Mutating a minibinder against a TonB C-terminal domain-containing protein

The target is a TonB C-terminal domain-containing protein from Bacteroidota.

Target sequence: MKMKVIIGSLLITLFFKGFSQNPASNINYEQTKKVEQKMPQFPGGNNAFYDYLDENVTLPEGFDKEKFLKEHKNQYVPISVGFTIDVDGSIIDAKVIDGEDELLDQKALEIVKNMPKWDPGYLNGKPIKVQYAIPVRFNII

Starting binder sequence: MEVFEELEYDGKPAFVFQYKEGIYVVFIVERLEDGSFDIALAAIFDPDSEELFTAEEIRKILKEYKKALKEYLKERGLKLN

All structures and effects on binding described here are computed predictions, not measurements.

Round 1. When binder aspartate 10 is mutated to glycine, predicted binding to the target persists about unchanged. Asp10 sits in a loop and hydrogen bonds to the backbone and side chain of target Asn46, which glycine only grazes. The binder shifts, and its Tyr9 leaves target Leu10, so these contacts appear dispensable here. The starting design remains the parent, the best design so far and the basis for the next mutation.

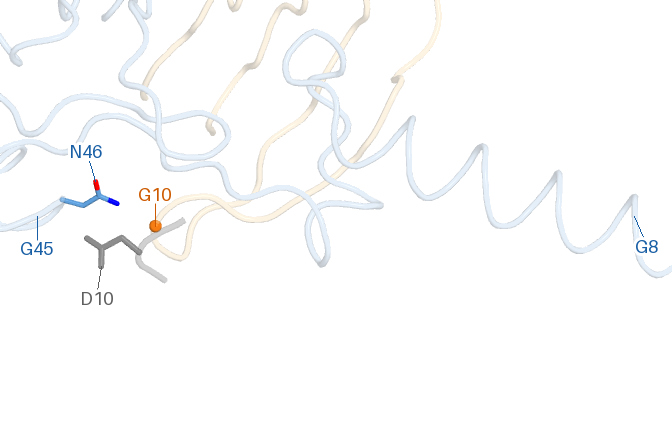
Aspartate 10 to glycine, with the old side chain in gray, the new residue in orange, and target Gly8, Gly45 and Asn46 in blue. The close-ups each come from a single predicted structure, whose polar contacts are dashed; the text follows the consensus of the predictions, so the two can differ.

Round 2. In simulations of the complex, the phenylalanine 53 to tyrosine variant is predicted to bind more favorably than the parent. Either loop residue rests against target Gln131 and hydrogen bonds through its backbone to target Lys95 and Gln131. The pose shifts, separating binder Tyr9 from target Leu10 and binder Phe45 from target Met39. The added hydroxyl has no evident partner, so the contacts do not explain the gain. This variant becomes the parent.

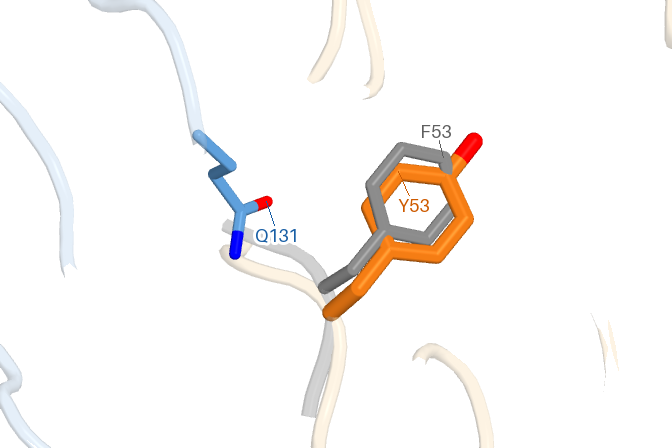
Phenylalanine 53 to tyrosine, beside target Gln131.

Round 3. The isoleucine 44 to leucine variant and the parent are predicted to bind about the same. Position 44, in the binder's fourth strand, pairs backbone to backbone with target Gln131. That hydrogen bond does not involve the side chain and survives a shift in pose, which probably explains the tolerance. The parent keeps Ile44.

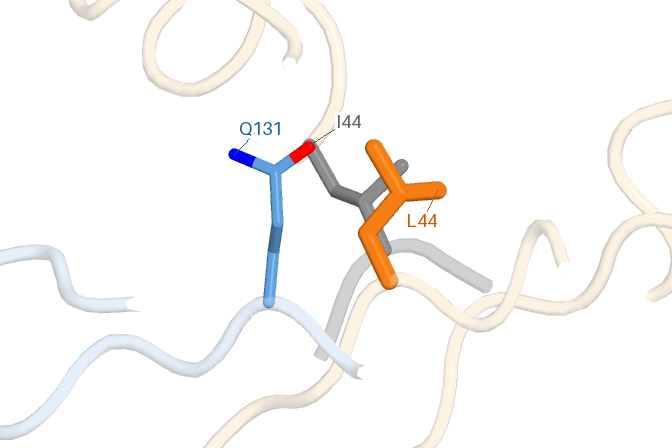
Isoleucine 44 to leucine, next to target Gln131.

Round 4. When leucine 41 to phenylalanine and tyrosine 53 to phenylalanine are applied together, binding is expected to weaken. In the fourth strand, Leu41 nestles against target Trp118, Tyr132 and Ile134, while the bulkier phenylalanine loses Trp118. Position 53 keeps its contacts, and binder Phe45 regains target Met39 as the pose moves. The ring at 41 may fit poorly, but undoing round 2 could also account for the loss. Neither mutation is kept.

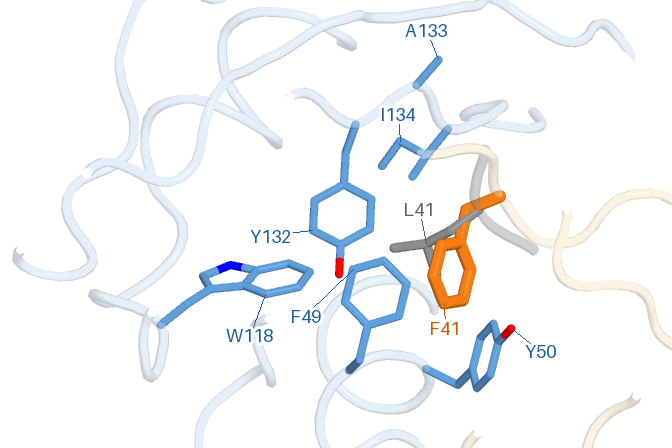
Leucine 41 to phenylalanine, among target residues including Trp118, Tyr132 and Ile134.

Round 5. In the modelled complex, the phenylalanine 45 to asparagine variant is predicted to bind less favorably than the parent. Phe45, also in the fourth strand, lies against target Ile128. Asparagine exchanges this for a hydrogen bond to target Gln37, and the binder repositions. A polar bond that competes with water seems a poor substitute for covering nonpolar surface. Phe45 stays.

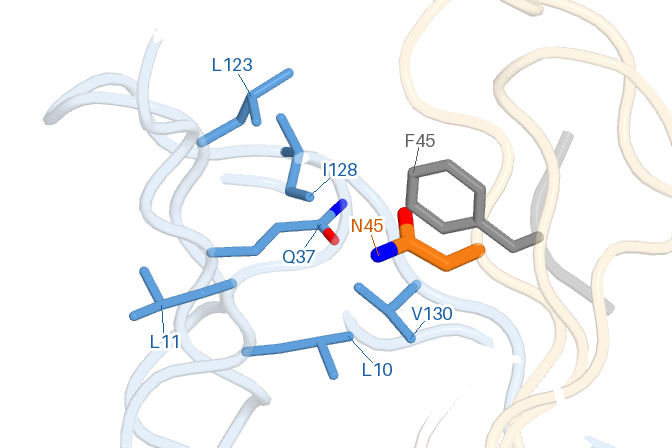
Phenylalanine 45 to asparagine, near target Gln37, Leu123, Ile128 and Val130.

Round 6. Set against the parent, the leucine 52 to glutamate variant is predicted to bind more weakly. The loop residue Leu52 touches target Thr84, Asp93 and Gln131. Glutamate forms a salt bridge with target Lys129 but brings its negative charge close to that of Asp93. In the altered pose, target Gln131 parts from binder residues 52 and 53 and meets binder Ile44 and Ile58 instead. Repulsion and the lost Tyr53 backbone bond plausibly outweigh the salt bridge, and the mutation is dropped.

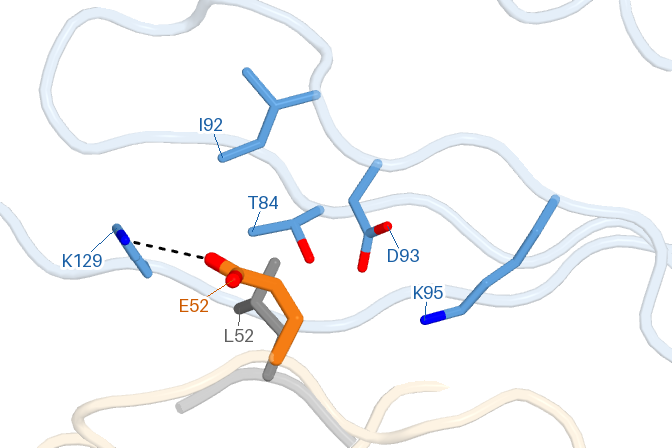
Leucine 52 to glutamate, with the old binder laid onto the new pose, near target Thr84, Asp93 and Lys129.

Round 7. When glutamate 2 is mutated to tyrosine, predicted binding holds about steady. Neither side chain makes lasting contact with the target from this loop near the binder's N-terminus. A salt bridge appears elsewhere, between binder Arg59 and target Asp98, without a clear benefit. The parent is unchanged.

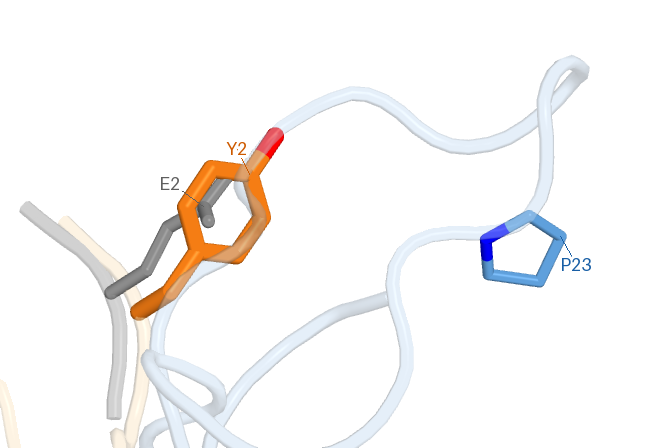
Glutamate 2 to tyrosine, shown with target Pro23.

Round 8. In simulations, the threonine 54 to tryptophan variant is predicted to bind less favorably than the parent. Both residues merely brush target Lys95, but their loop neighbors are disturbed. Binder Leu52 and Tyr53 lose their hold on target Gln131, including the Tyr53 backbone bond, while binder Ile44 and Ile58 come against it. The resemblance to round 6 suggests that the large indole upsets a useful loop arrangement. Thr54 is retained.

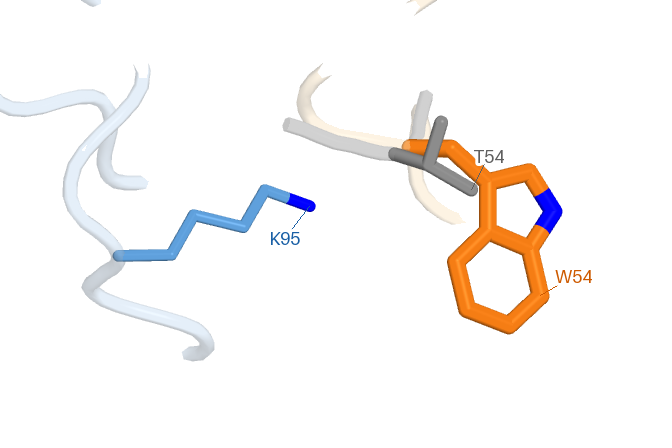
Threonine 54 to tryptophan, beside target Lys95.

Round 9. The aspartate 48 to leucine variant roughly matches the parent in computed binding. This loop position has no persistent target partner before or after, so the new hydrophobic side chain apparently has nothing to cover. The pose changes, bringing binder Phe45 to target Met39 and binder Arg59 into a salt bridge with target Asp98, to no net advantage. The mutation is not carried forward.

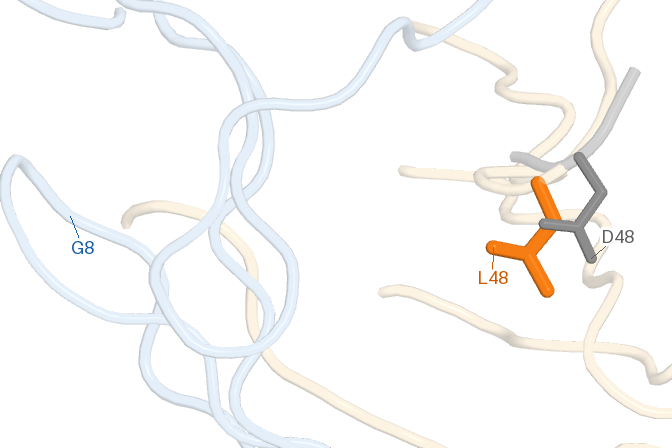
Aspartate 48 to leucine, shown with target Gly8.

Round 10. When glutamate 6 to histidine and arginine 59 to histidine are combined, the modelled interaction weakens. Position 6, in the first strand, has no stable target contact in either form. In the first helix, His59 still touches target Ile97 and Asp98, as arginine does, and the shifted binder gains a salt bridge from its Asp38 to target Arg137. Losing positive charge beside Asp98 may hurt, but the two mutations cannot be separated. Both are discarded.

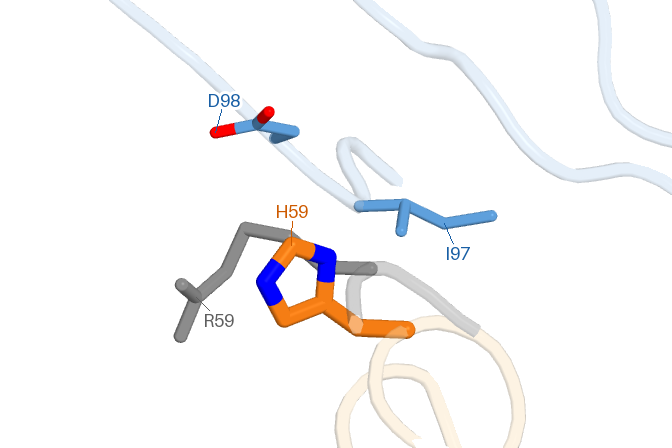
Arginine 59 to histidine, next to target Ile97 and Asp98.

Round 11. In the simulated complex, the variant with aspartate 10 to asparagine and leucine 41 to alanine is expected to bind less favorably than the parent. The pose shifts, and Asn10 hydrogen bonds to target Gln41 in place of Asn46. Ala41 reaches target Tyr132 but no longer Trp118 or Ile134. Since position 10 tolerates glycine, the reduced packing at 41 is the likelier cause, though this round does not isolate it. The parent stands.

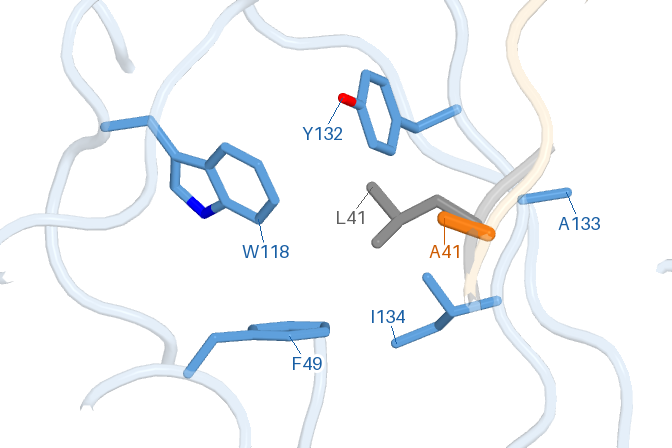
Leucine 41 to alanine, near target Phe49, Trp118, Tyr132 and Ile134.

Round 12. Compared with the parent, the leucine 7 to threonine variant is predicted to bind tighter. Leu7, in the first strand, touches target Leu10 and Ile12 in the starting design but has no steady partner in the current parent. Threonine restores contact with Leu10. Its beta-branched shape suits strands and may help seat this segment. Thr7 joins Tyr53 in the new parent.

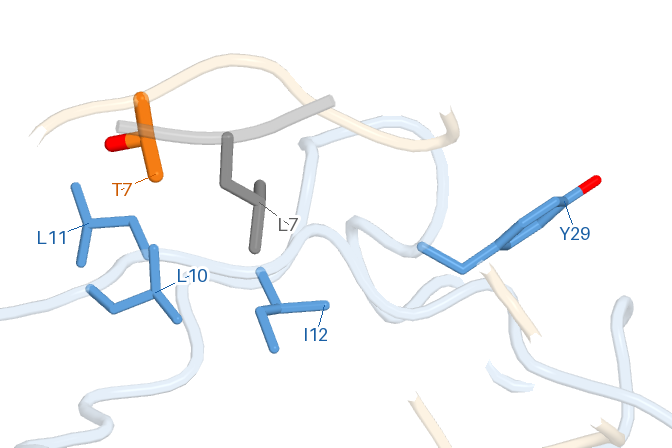
Leucine 7 to threonine, with target Leu10, Leu11, Ile12 and Tyr29.

Round 13. When arginine 59 is mutated to methionine, binding is expected to weaken sharply. In this parent, Arg59 lies along target Ile97 and Asp98, hydrogen bonds to the Ile97 backbone and forms a salt bridge with Asp98. The variant cannot be placed reliably on the target, so its contacts are unknown. Methionine lacks arginine's charge and side-chain hydrogen bond donors, which suggests that these help anchor the helix. Arg59 stays.

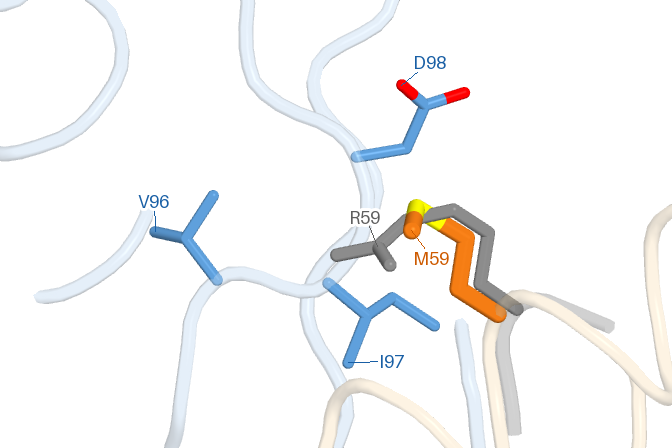
Arginine 59 to methionine, beside target Val96, Ile97 and Asp98.

Round 14. In simulations, the alanine 43 to glutamate variant is predicted to bind far less favorably than the parent. Ala43, in the fourth strand, sets its methyl group against target Tyr132. Glutamate also reaches target Met39 and Val130 and hydrogen bonds to Gln37. Elsewhere, binder Tyr24 meets target Leu14, but binder Glu30 loses its hydrogen bond to target Tyr50, and binder Leu41 leaves target Trp118. Burying a charge among largely nonpolar groups probably costs more than the added contacts return. The mutation is rejected.

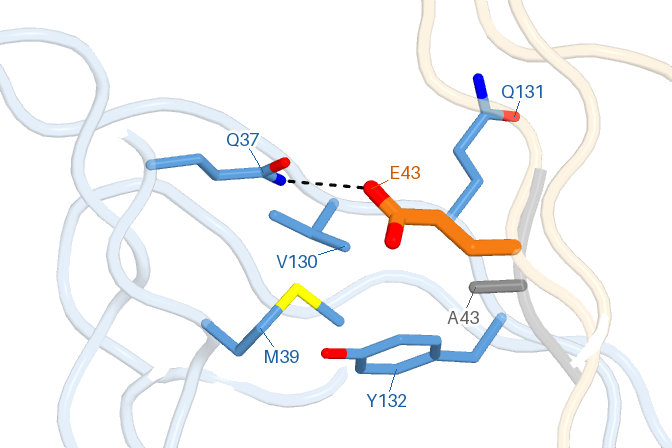
Alanine 43 to glutamate, among target Gln37, Met39, Val130, Gln131 and Tyr132.

Round 15. The variant with lysine 12 to methionine and alanine 42 to valine is predicted to bind tighter than the parent. In the second strand, Met12 keeps lysine's contacts with target Asn46 and Tyr50. In the fourth, Val42 keeps the backbone pairing with target Ala133. Binder Asp10 adds a bond from its backbone to target Asn46, and binder Phe45 recovers target Met39. Methionine may be easier to bury against a ring, and valine may stabilize the strand, but neither can be credited alone. Both pass into the new parent.

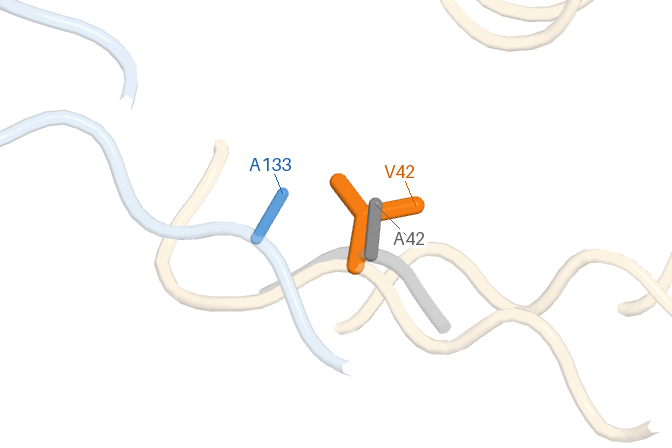
Alanine 42 to valine, next to target Ala133.

Round 16. When leucine 41 is mutated to proline, predicted binding falls steeply. Leucine's packing against target Trp118, Tyr132 and Ile134 gives way to glancing contact with Tyr50, Ala133 and Ile134. As the binder moves, its Tyr9 trades target Met39 and Pro40 for Asn46, and its Asp10 backbone releases Asn46. New salt bridges from binder Glu30 and Asp38 to target Arg137 do not compensate. Proline, rigid and lacking an amide hydrogen, probably distorts the strand as well. Leu41 is kept.

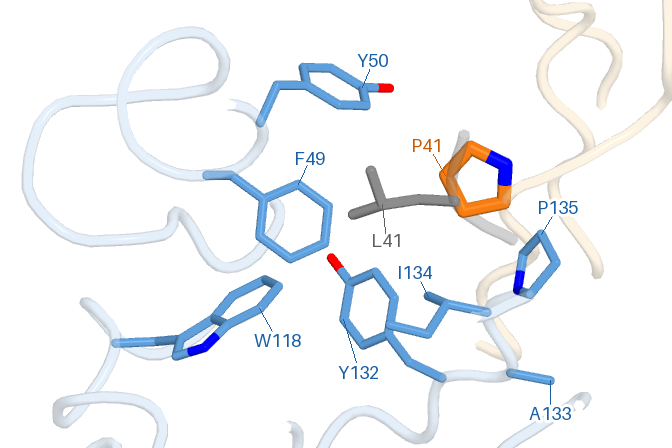
Leucine 41 to proline, near target Tyr50, Trp118, Tyr132, Ala133 and Ile134.

Round 17. In the modelled complex, the glutamate 33 to tyrosine variant is predicted to bind about as favorably as the parent. Neither residue engages the target consistently from this loop. As at position 2, an aromatic ring seems to add nothing without a surface to rest on. The parent keeps Glu33.

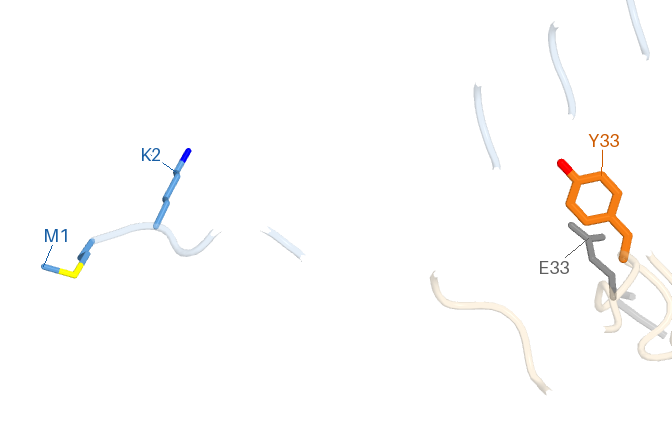
Glutamate 33 to tyrosine, shown with target Met1 and Lys2.

Round 18. The phenylalanine 4 to alanine variant and the parent are expected to bind about equally. Phe4, in the first strand, touches target Leu14 in the starting design, but that contact has already faded in the parent, and alanine makes none. Removing the ring therefore appears to cost the interface little. The mutation is not adopted.

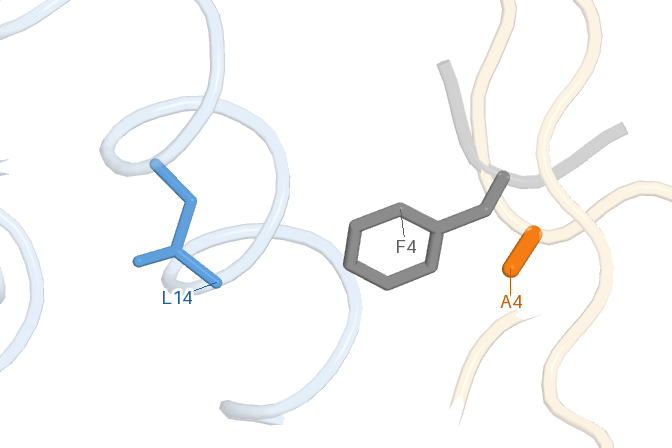
Phenylalanine 4 to alanine, shown with target Leu14.

The best design is the one from round 15, which is predicted to bind far better than the start, with a confidently modelled interface. It carries leucine 7 to threonine, lysine 12 to methionine, alanine 42 to valine and phenylalanine 53 to tyrosine.

Final binder sequence: MEVFEETEYDGMPAFVFQYKEGIYVVFIVERLEDGSFDIALVAIFDPDSEELYTAEEIRKILKEYKKALKEYLKERGLKLN

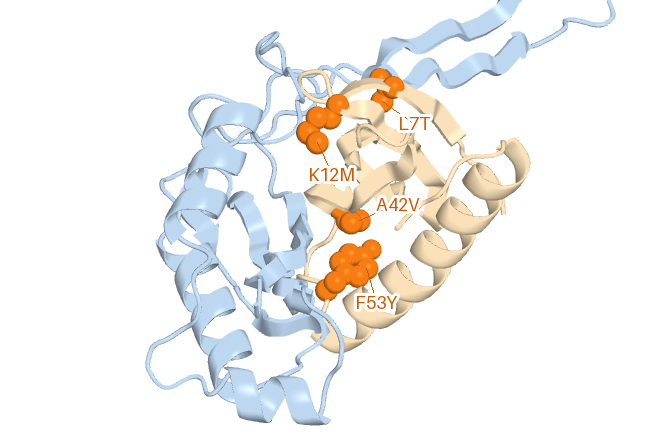
The whole final complex, with the target in pale blue, the binder in pale orange and the side chains that differ from the start as orange spheres.

The predictions favor a binder whose fourth strand pairs with the target's, through backbone bonds from binder positions 42 and 44 to target Ala133 and Gln131. Valine suits 42, and either isoleucine or leucine serves at 44. The flanking side chains do best when nonpolar and well fitted: leucine at 41 against target Trp118, Tyr132 and Ile134, a small alanine at 43 against target Tyr132, and phenylalanine at 45 against target Met39, Ile128 and Val130.

Around that strand, the predictions favor binder Leu52 and Tyr53 holding target Gln131, and arginine at 59 beside target Ile97 and Asp98. Binder Tyr9, Asp10 and Met12 meet the region around target Asn46, although Asp10 can give way to glycine and Met12 is supported only together with Val42. Threonine is preferred to leucine at binder position 7, even though its contact does not persist in the final model.

The predictions disfavor proline at binder position 41, negative charge at 43 or 52, a small polar residue at 45, tryptophan at 54 and loss of the arginine at 59. Mutations at 2, 4, 33 and 48, which lack lasting target contact, make little predicted difference. An added hydrogen bond or salt bridge is not enough in itself: the favored designs preserve the strand pairing, its nonpolar packing and the loop's hold on target Gln131.